An arginine in a loop, flanked by a serine and a tryptophan, marks this site on a DUF3558 domain-containing protein from a Rhodanobacteraceae bacterium. The starting binder was a helical miniprotein of 68 residues.

Target: MSAFRRLLCALAVTALVACGGSNNDASVQATPADVADAVAAAAEASIATHPLCALVEFDEVSAVVGGHIAKLDVIDDESLHSVDCVFLDPQDIYNGLSIKFVSTERLVKTASRWSSASAYFEEWGRGGTVVAGLGDGAAWVELPGGLLVHRGDHVLHLSADKADVSNADVRARFETLARQVLSRLP

Starting binder: MSELEKFFKSKKGLIIIKKLIIKILKEKYKGISSDDIAYFMEKAFKETNNNVEIAYLKAEKYVKDYLK

The predicted pose of the binder on its target:
Amino acid sequence: MSAFRRLLCALAVTALVACGGSNNDASVQATPADVADAVAAAAEASIATHPLCALVEFDEVSAVVGGHIAKLDVIDDESLHSVDCVFLDPQDIYNGLSIKFVSTERLVKTASRWSSASAYFEEWGRGGTVVAGLGDGAAWVELPGGLLVHRGDHVLHLSADKADVSNADVRARFETLARQVLSRLP
Amino acid sequence: MSELEKFFKSKKGLIIIKKLIIKILKEKYKGISSDDIAYFMEKAFKETNNNVEIAYLKAEKYVKDYLK
């Protein structure tokens, strides 16, 4: 059984065992349907909107990644120390753009190891290709691939699965969007 | 199954699976904070170019090594 299949089985078993008391003769078995249900339930945990995500217009995202961006999924999770705004084309959900928002206030409030946005940027921007004149510091980071930008008490991470970041015009579109978002942050 | 695989390749799916990995490892291992697990997980995803299967195993190894 592959590691991926073991991960999916662990998700299904954990949900069942966490709810159950003492087992008897019946064993708990994860089926493909049980795994699909656990994944669907996890996907439904997304929130509908967030003030940070509202700073960004759908047309601005379409200008970067193409397609018809018309859906927003927001993931606000304390354990990730961030608000992730996932902008999607409803006709192609695998061709979208994520903007991850991190702040010093959020990092402290969620009890992270990071005391500041600056410290967060130094860790995850290390080894990236520096971008001059964008925020207090910016870098194209290899993994997860995308544009990481630090300004004051904020970090942004812009990434898209299908954007060809080796293309200078594509990079310029990302950098333009980052400047627009930075201009709207308090 | 094909829909599940497509989902895990999407940006939304990737974020969701990361949340689930933190939850799984937090339940399985005691004496480690969610922040430490999240850090090991993000490091593992970075090192494996977002290969979910390998990143999960590597993150679990980091957690085990931390608890030694």
């Amino acid at each position: 059984m592959s590691a991926f299949r073991r991960l999916l089985c662990a998700l299904a078993v954990t949900a069942l065992v966490a709810c159950g008391g003492s087992n008897n003769d019946a064993s708990v078995q994860a089926t493909p349907a049980d795994v699909a249900d656990a994944v669907a339930a996890a996907a439904e945990a997304s929130i509908a909107t967030h003030p940070l995500c509202a700073l960004v217009e759908f047309d601005e995202v379409s200008a970067v990644v193409g397609g018809h961006i018309a859906k927003l999924d927001v993931i606000d999770d304390e354990s990730l120390h961030s608000v992730d705004c996932v902008f999607l084309d409803p006709q192609d959900i695998y061709n979208g753009l994520s903007i991850k928002f991190v702040s010093t206030e959020r990092l402290v409030k969620t009890a992270s190891r990071w005391s500041s946005a600056s410290a967060y940027f130094e860790e995850w921007g290390r080894g990236g290709t520096v971008v001059a004149g964008l925020g207090d510091g910016a870098a194209w980071v290899e993994l997860p691939g995308g544009l990481l930008v630090h300004r004051g008490d904020h970090v942004l991470h812009l990434s898209a699965d299908k954007a060809d970041v080796s293309n200078a015009d594509v990079r310029a579109r990302f950098e333009t969007l980052a400047r627009q978002v930075l201009s709207r942050l308090p | 199954m094909s829909e599940l695989e497509k989902f895990f390749k999407s940006k939304k799916g990737l974020i969701i699976i990361k949340k689930l990995i933190i939850k799984i490892l937090k339940e399985k291992y005691k004496g480690i904070s969610s922040d430490d697990i999240a850090y090991f997980m993000e490091k593992a995803f970075k090192e494996t170019n977002n290969n979910v299967e390998i990143a999960y195993l590597k993150a679990e190894k980091y957690v085990k090594d931390y608890l030694k």

All structures and outcomes here were computed, not measured. Each design edited the binder and was compared with the baseline, the best sequence up to that point.

## Design 1: position 19

Relative to the baseline, Lys19→Phe was predicted to disfavor complex formation. In the binder's second helix, the lysine had lain against target Ile75 and Leu80 and formed a salt bridge with target Asp77. Phenylalanine cannot pair with a carboxylate, which may explain why no reliable pose emerged.

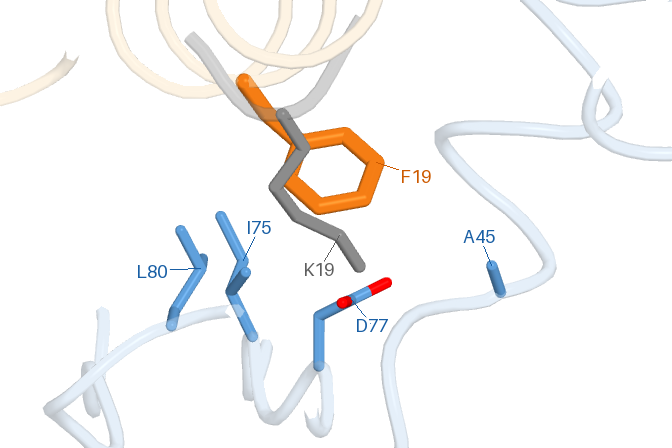
Lys19→Phe near target Ile75, Asp77 and Leu80, with the old side chain gray, the new one orange and target residues blue. Here and below, any dashes link polar atoms that lie close in one sampled model; some don't hold up in repeat predictions, and the text doesn't count them.

## Design 2: position 46

The computed outcome of Lys46→Ile was a large loss, with placement left uncertain. From the third helix, the lysine had reached target Trp124 and Leu143. A shorter, branched side chain probably could not follow the same path.

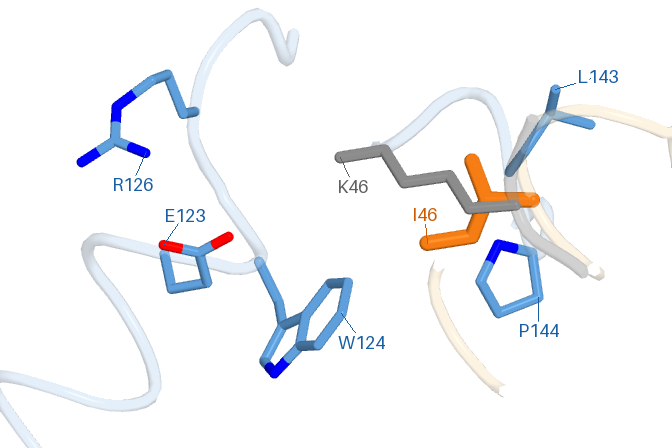
Lys46→Ile, laid onto the earlier pose, near target Trp124 and Leu143.

## Design 3: position 36

Incorporating Asp36→Asn sharply reduced predicted affinity and left no dependable pose. This third-helix aspartate had formed a salt bridge with the target's loop arginine, Arg113. Asparagine is nearly the same size but neutral, so the charge seemed to matter.

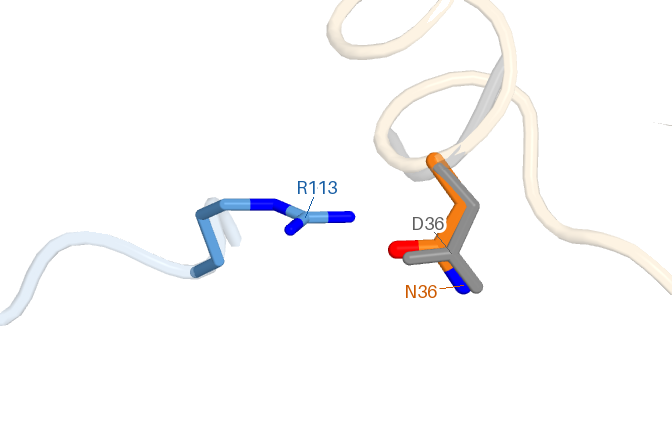
Asp36→Asn, laid onto the earlier pose, near target Arg113.

## Design 4: positions 6 and 49

With Lys6→Glu + Asn49→Val, the binder was expected to bind less readily. Lys6, in the first helix, had touched target Tyr94 and made a backbone hydrogen bond to it, while Asn49, in a loop, had met target Leu143. The variant could not be placed with confidence, and neither edit could be blamed alone.

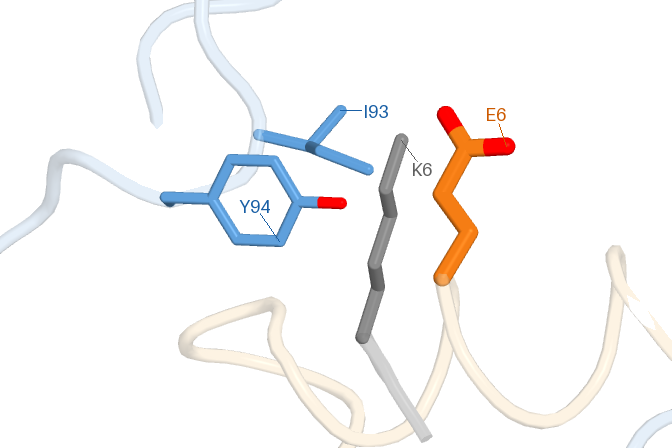
Lys6→Glu near target Ile93 and Tyr94.

## Design 5: position 22

Ile22→Ala appeared strongly unfavorable to binding in the model, which found no convincing pose. The second-helix isoleucine had rested against target Ser79 and Leu80. A lone methyl group presumably covered too little of that surface.

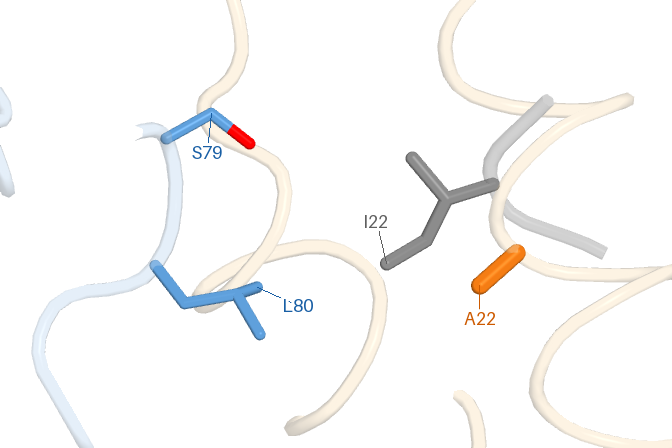
Ile22→Ala near target Ser79 and Leu80.

## Design 6: position 8

Against the baseline, Phe8→Tyr was predicted to hinder complex formation, and the pose became uncertain. The first-helix ring had nestled among target Phe4, Leu8 and Val39. These nonpolar side chains offer a hydroxyl no partner, a plausible cause of the loss.

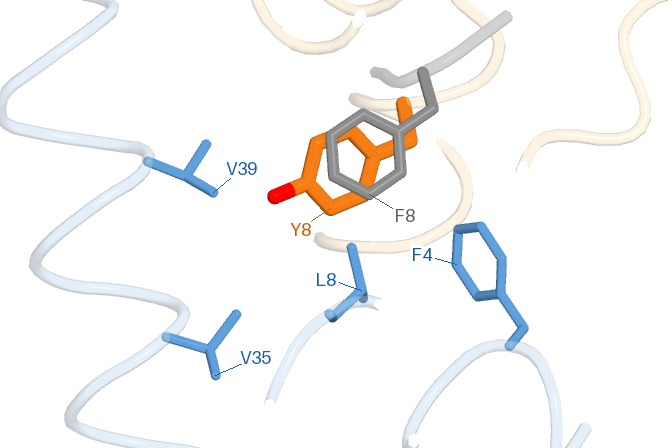
Phe8→Tyr near target Phe4, Leu8 and Val39.

## Design 7: positions 9 and 46

The outcome of Lys9→Tyr + Lys46→Ser was a large loss in predicted engagement, without a trustworthy pose. Lys9, in the first helix, had only grazed target Tyr94 and Asp161. Serine, like isoleucine before it, may have been too short for target Trp124, although the tyrosine could also have contributed.

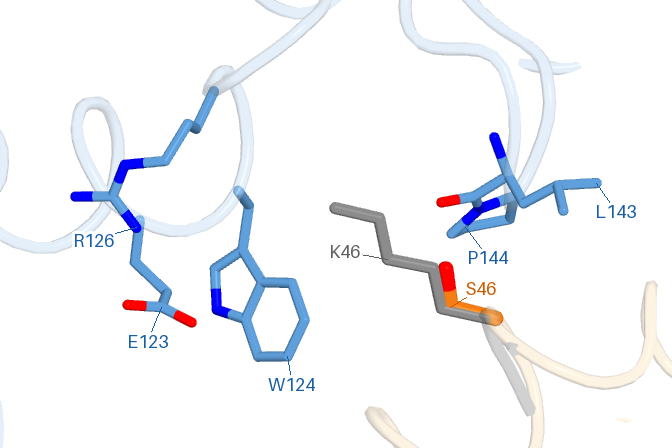
Lys46→Ser, laid onto the earlier pose, near target Trp124 and Leu143.

## Design 8: position 53

Introducing Glu53→Tyr greatly lowered expected affinity, and no firm placement was found. The fourth-helix glutamate had lain against target Ala3 and Phe4, hydrogen bonding to the latter's backbone. A bulky ring probably fitted poorly where a carboxylate had been accepted.

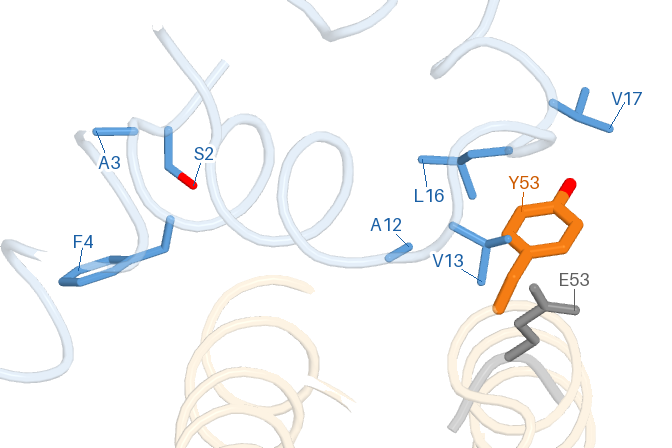
Glu53→Tyr near target Ala3 and Phe4.

## Design 9: position 11

Carrying Lys11→Asn, the binder was predicted to bind far more readily, and it became the baseline. Early in the second helix, the lysine had touched target Ser98 and Ala160, hydrogen bonded to target Ser159 and formed a salt bridge with target Asp161. Asparagine gave up the salt bridge and the alanine contact but hydrogen bonded to Asp161 and the backbone of Ser159. A compact amide, both donor and acceptor, apparently suited this polar spot better.

Elsewhere, binder Lys46 left target Leu143 and bonded to the backbone of target Arg126. Binder Ile24 reached target Thr14, and binder Lys6 lost its hydrogen bond to target Tyr94.

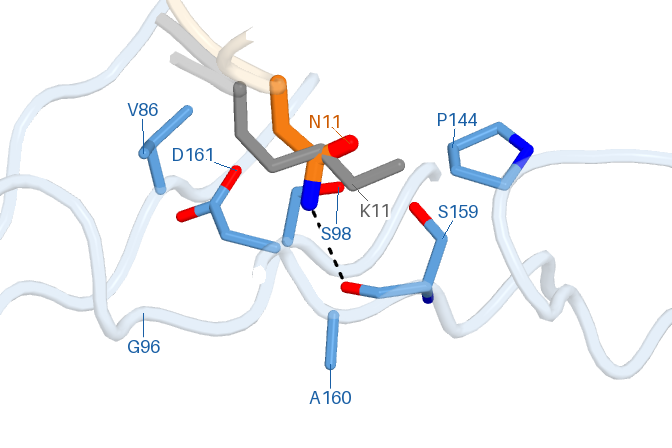
Lys11→Asn near target Ser98, Ser159 and Asp161.

## Design 10: positions 20 and 23

Leu20→Asp + Lys23→Leu, both in the second helix, proved highly unfavorable to modelled binding. Asp20 remained beside target Leu11 and reached target Thr14, which position 23 no longer touched. The pose shifted, and binder Asn11 lost its bond to the backbone of target Ser159. Placing a charge against leucine was a likely cost, though the edits were not separated.

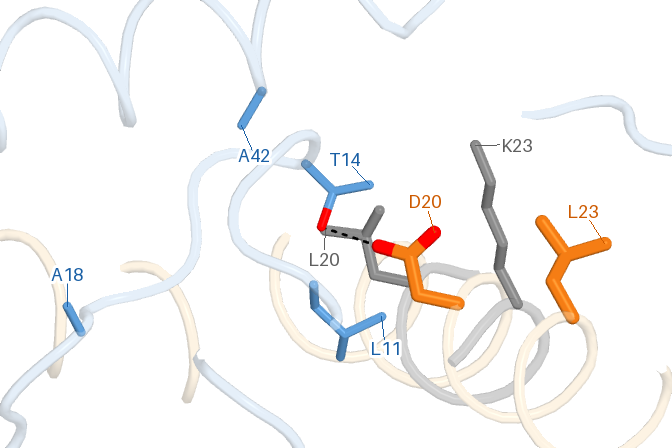
Leu20→Asp + Lys23→Leu near target Leu11 and Thr14.

## Design 11: positions 24 and 38

Compared with the baseline, Ile24→Thr + Ala38→Ser was predicted to favor complex formation, and both edits were carried forward. In the second helix, Ile24 had contacted target Ala10, Leu11 and Thr14, whereas threonine only brushed the first two. In the third helix, Ser38 turned a glancing contact with target Ser79 into a hydrogen bond to its backbone. Binder Val52 also gained target Leu7. The new bond may have helped, but neither edit was tested alone.

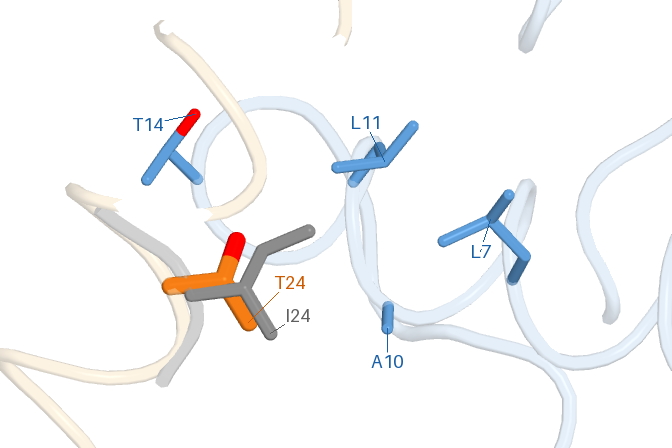
Ile24→Thr near target Ala10, Leu11 and Thr14.

## Design 12: position 39

The predicted result of Tyr39→Ser was a large loss, with no credible pose. The third-helix tyrosine had contacted target Arg113, Trp114 and Trp124 and hydrogen bonded to target Glu123. Serine kept a hydroxyl but presumably lacked the bulk and reach to fill this aromatic niche.

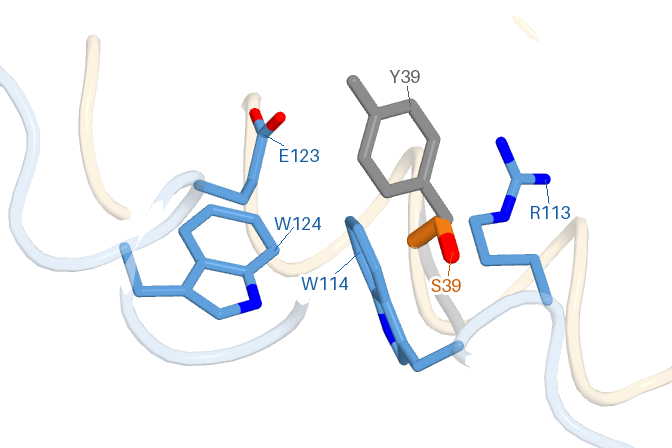
Tyr39→Ser, laid onto the earlier pose, near target Arg113, Trp114, Glu123 and Trp124.

## Design 13: positions 12 and 19

Incorporating Lys12→His + Lys19→Ile reduced predicted affinity. In the second helix, His12 touched target Asp73 and Val86 without the former salt bridge to Asp73. Ile19 lost target Ile75 and the bridge to target Asp77. Binder Lys23 took over that pairing, and the like-charge approach of binder Lys12 to target Lys71 was gone, but these changes apparently did not compensate. Binder Ser38 also lost its hydrogen bond.

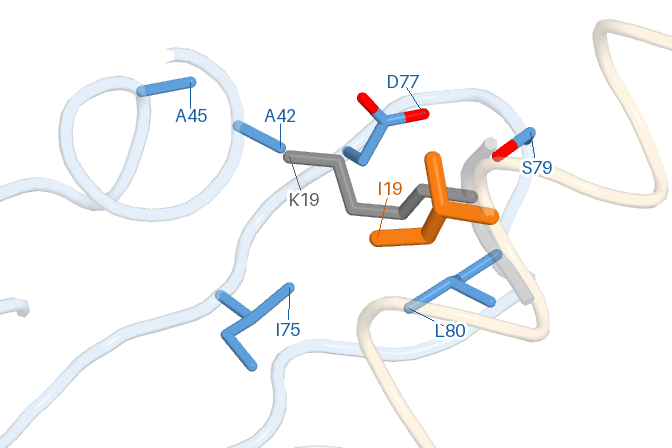
Lys19→Ile near target Ile75, Asp77 and Leu80.

## Design 14: position 28

With Lys28→Gln, the binder was expected to bind about as before, so the baseline stood. Neither side chain made lasting contact with the target from this second-helix position. Changes elsewhere, including a salt bridge from binder Glu60 to target Arg6, brought no net gain.

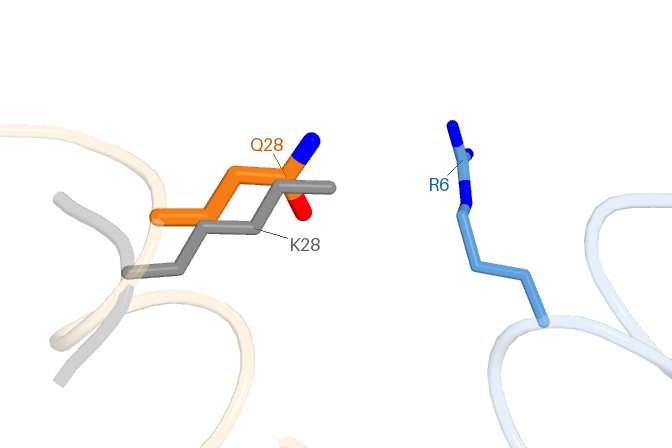
Lys28→Gln, shown with target Arg6.

## Design 15: position 7

Phe7→Tyr seemed inconsequential for predicted binding and was not kept. The first-helix phenylalanine had touched target Val39, while tyrosine merely skimmed target Tyr94. That valine contact appeared dispensable.

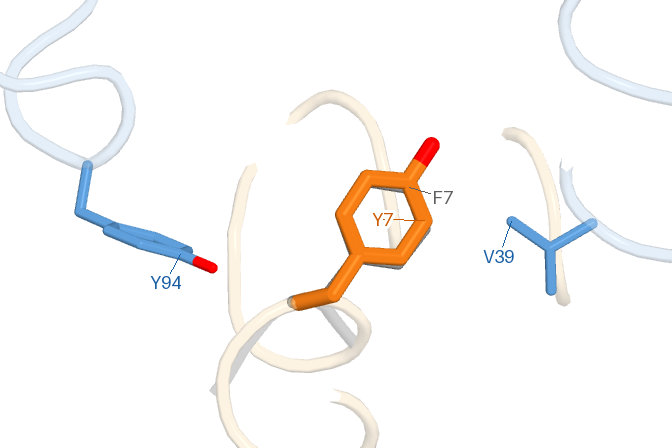
Phe7→Tyr near target Val39 and Tyr94.

## Design 16: positions 10 and 12

Relative to the baseline, Ser10→Glu + Lys12→Tyr was predicted to disfavor complex formation. The binder adopted a different pose, with loop position 10 away from target Tyr94 and Tyr12 against target Val39. As with histidine at 12, the salt bridge to target Asp73 was absent, suggesting that it helped to position the binder.

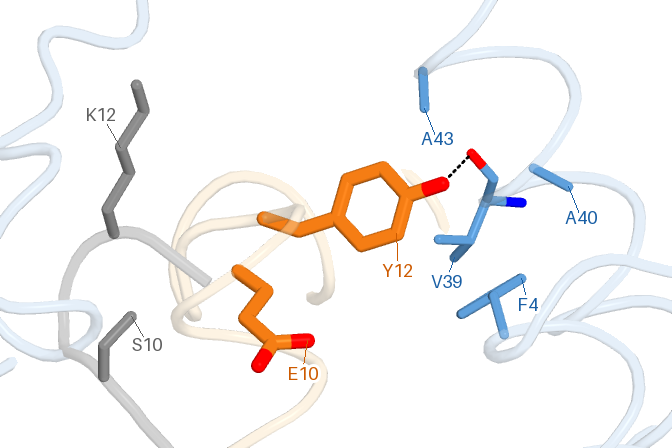
Ser10→Glu + Lys12→Tyr, with the old binder laid onto the new pose, shown with target Phe4, Val39 and Ala43.

## Design 17: positions 10 and 19

The computed outcome of Ser10→Asn + Lys19→Arg was a large loss. Asn10 barely reached target Tyr94, yet Arg19 kept the lysine's contacts, including the salt bridge to target Asp77. Binder Asn11 and Lys46 lost hydrogen bonds to target Ser159 and Arg126, respectively. Retaining the charge thus did not protect this design, and the local contacts hardly explained so large a drop.

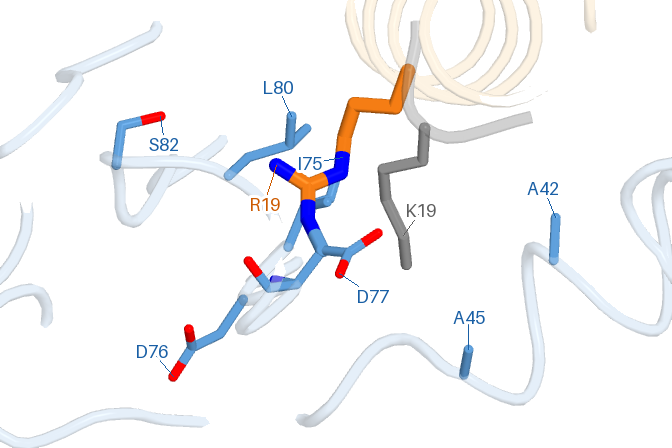
Lys19→Arg near target Ile75, Asp77 and Leu80.

## Design 18: positions 3 and 53

Introducing Glu3→Ile + Glu53→Leu lowered expected affinity. First-helix position 3 lost its faint contact with target Tyr94, and Leu53 met target Leu11 in place of Ala3 and Phe4. The pose shifted, separating binder Phe8 from target Phe4. Together with the earlier tyrosine variant, this hinted that glutamate suited position 53.

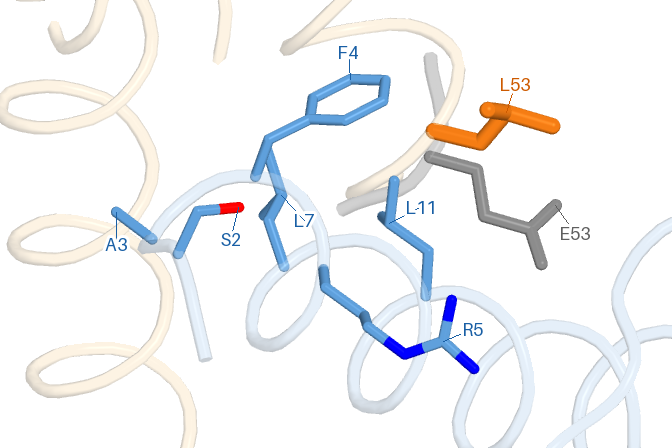
Glu53→Leu near target Ala3, Phe4 and Leu11.

## What the predictions favor

The best design combined Lys11→Asn + Ile24→Thr + Ala38→Ser. Its predicted binding was far better than the starting binder's, and its interface was modelled with confidence.

Final binder: MSELEKFFKSNKGLIIIKKLIIKTLKEKYKGISSDDISYFMEKAFKETNNNVEIAYLKAEKYVKDYLK

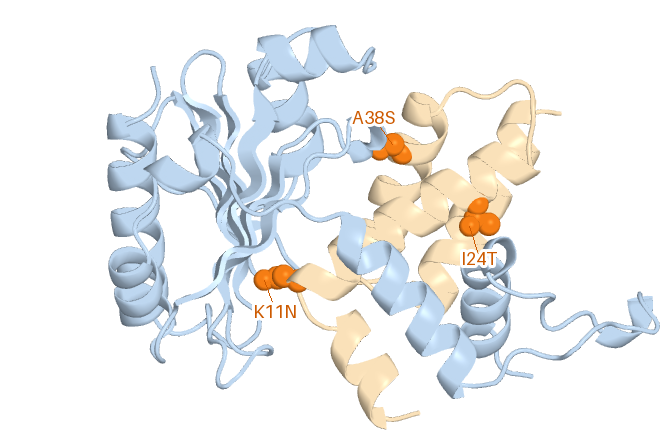
The final complex, with the target pale blue, the binder pale orange and the side chains changed from the start as orange spheres.

Around target Arg113 and Trp124, the predictions favored a binder with acidic Asp36, aromatic Tyr39 and long Lys46. Binder Asp35 also paired with the arginine but was never varied. At target Ser159 and Asp161, they preferred a short amide at binder position 11. Binder Lys12 and Lys19 complemented target Asp73 and Asp77, and no design replacing either improved.

Nonpolar contact came from binder Phe8, Leu20 and Ile22, with Glu53 beside the target's N-terminal helix. Thr24 and Ser38 were favored as a pair, while positions 7 and 28 tolerated conservative edits. The predictions argued against neutralizing Asp36, shortening residues 22, 39 or 46, replacing Glu53 with a hydrophobic residue, and adding polar groups at 8 or, less certainly, 20.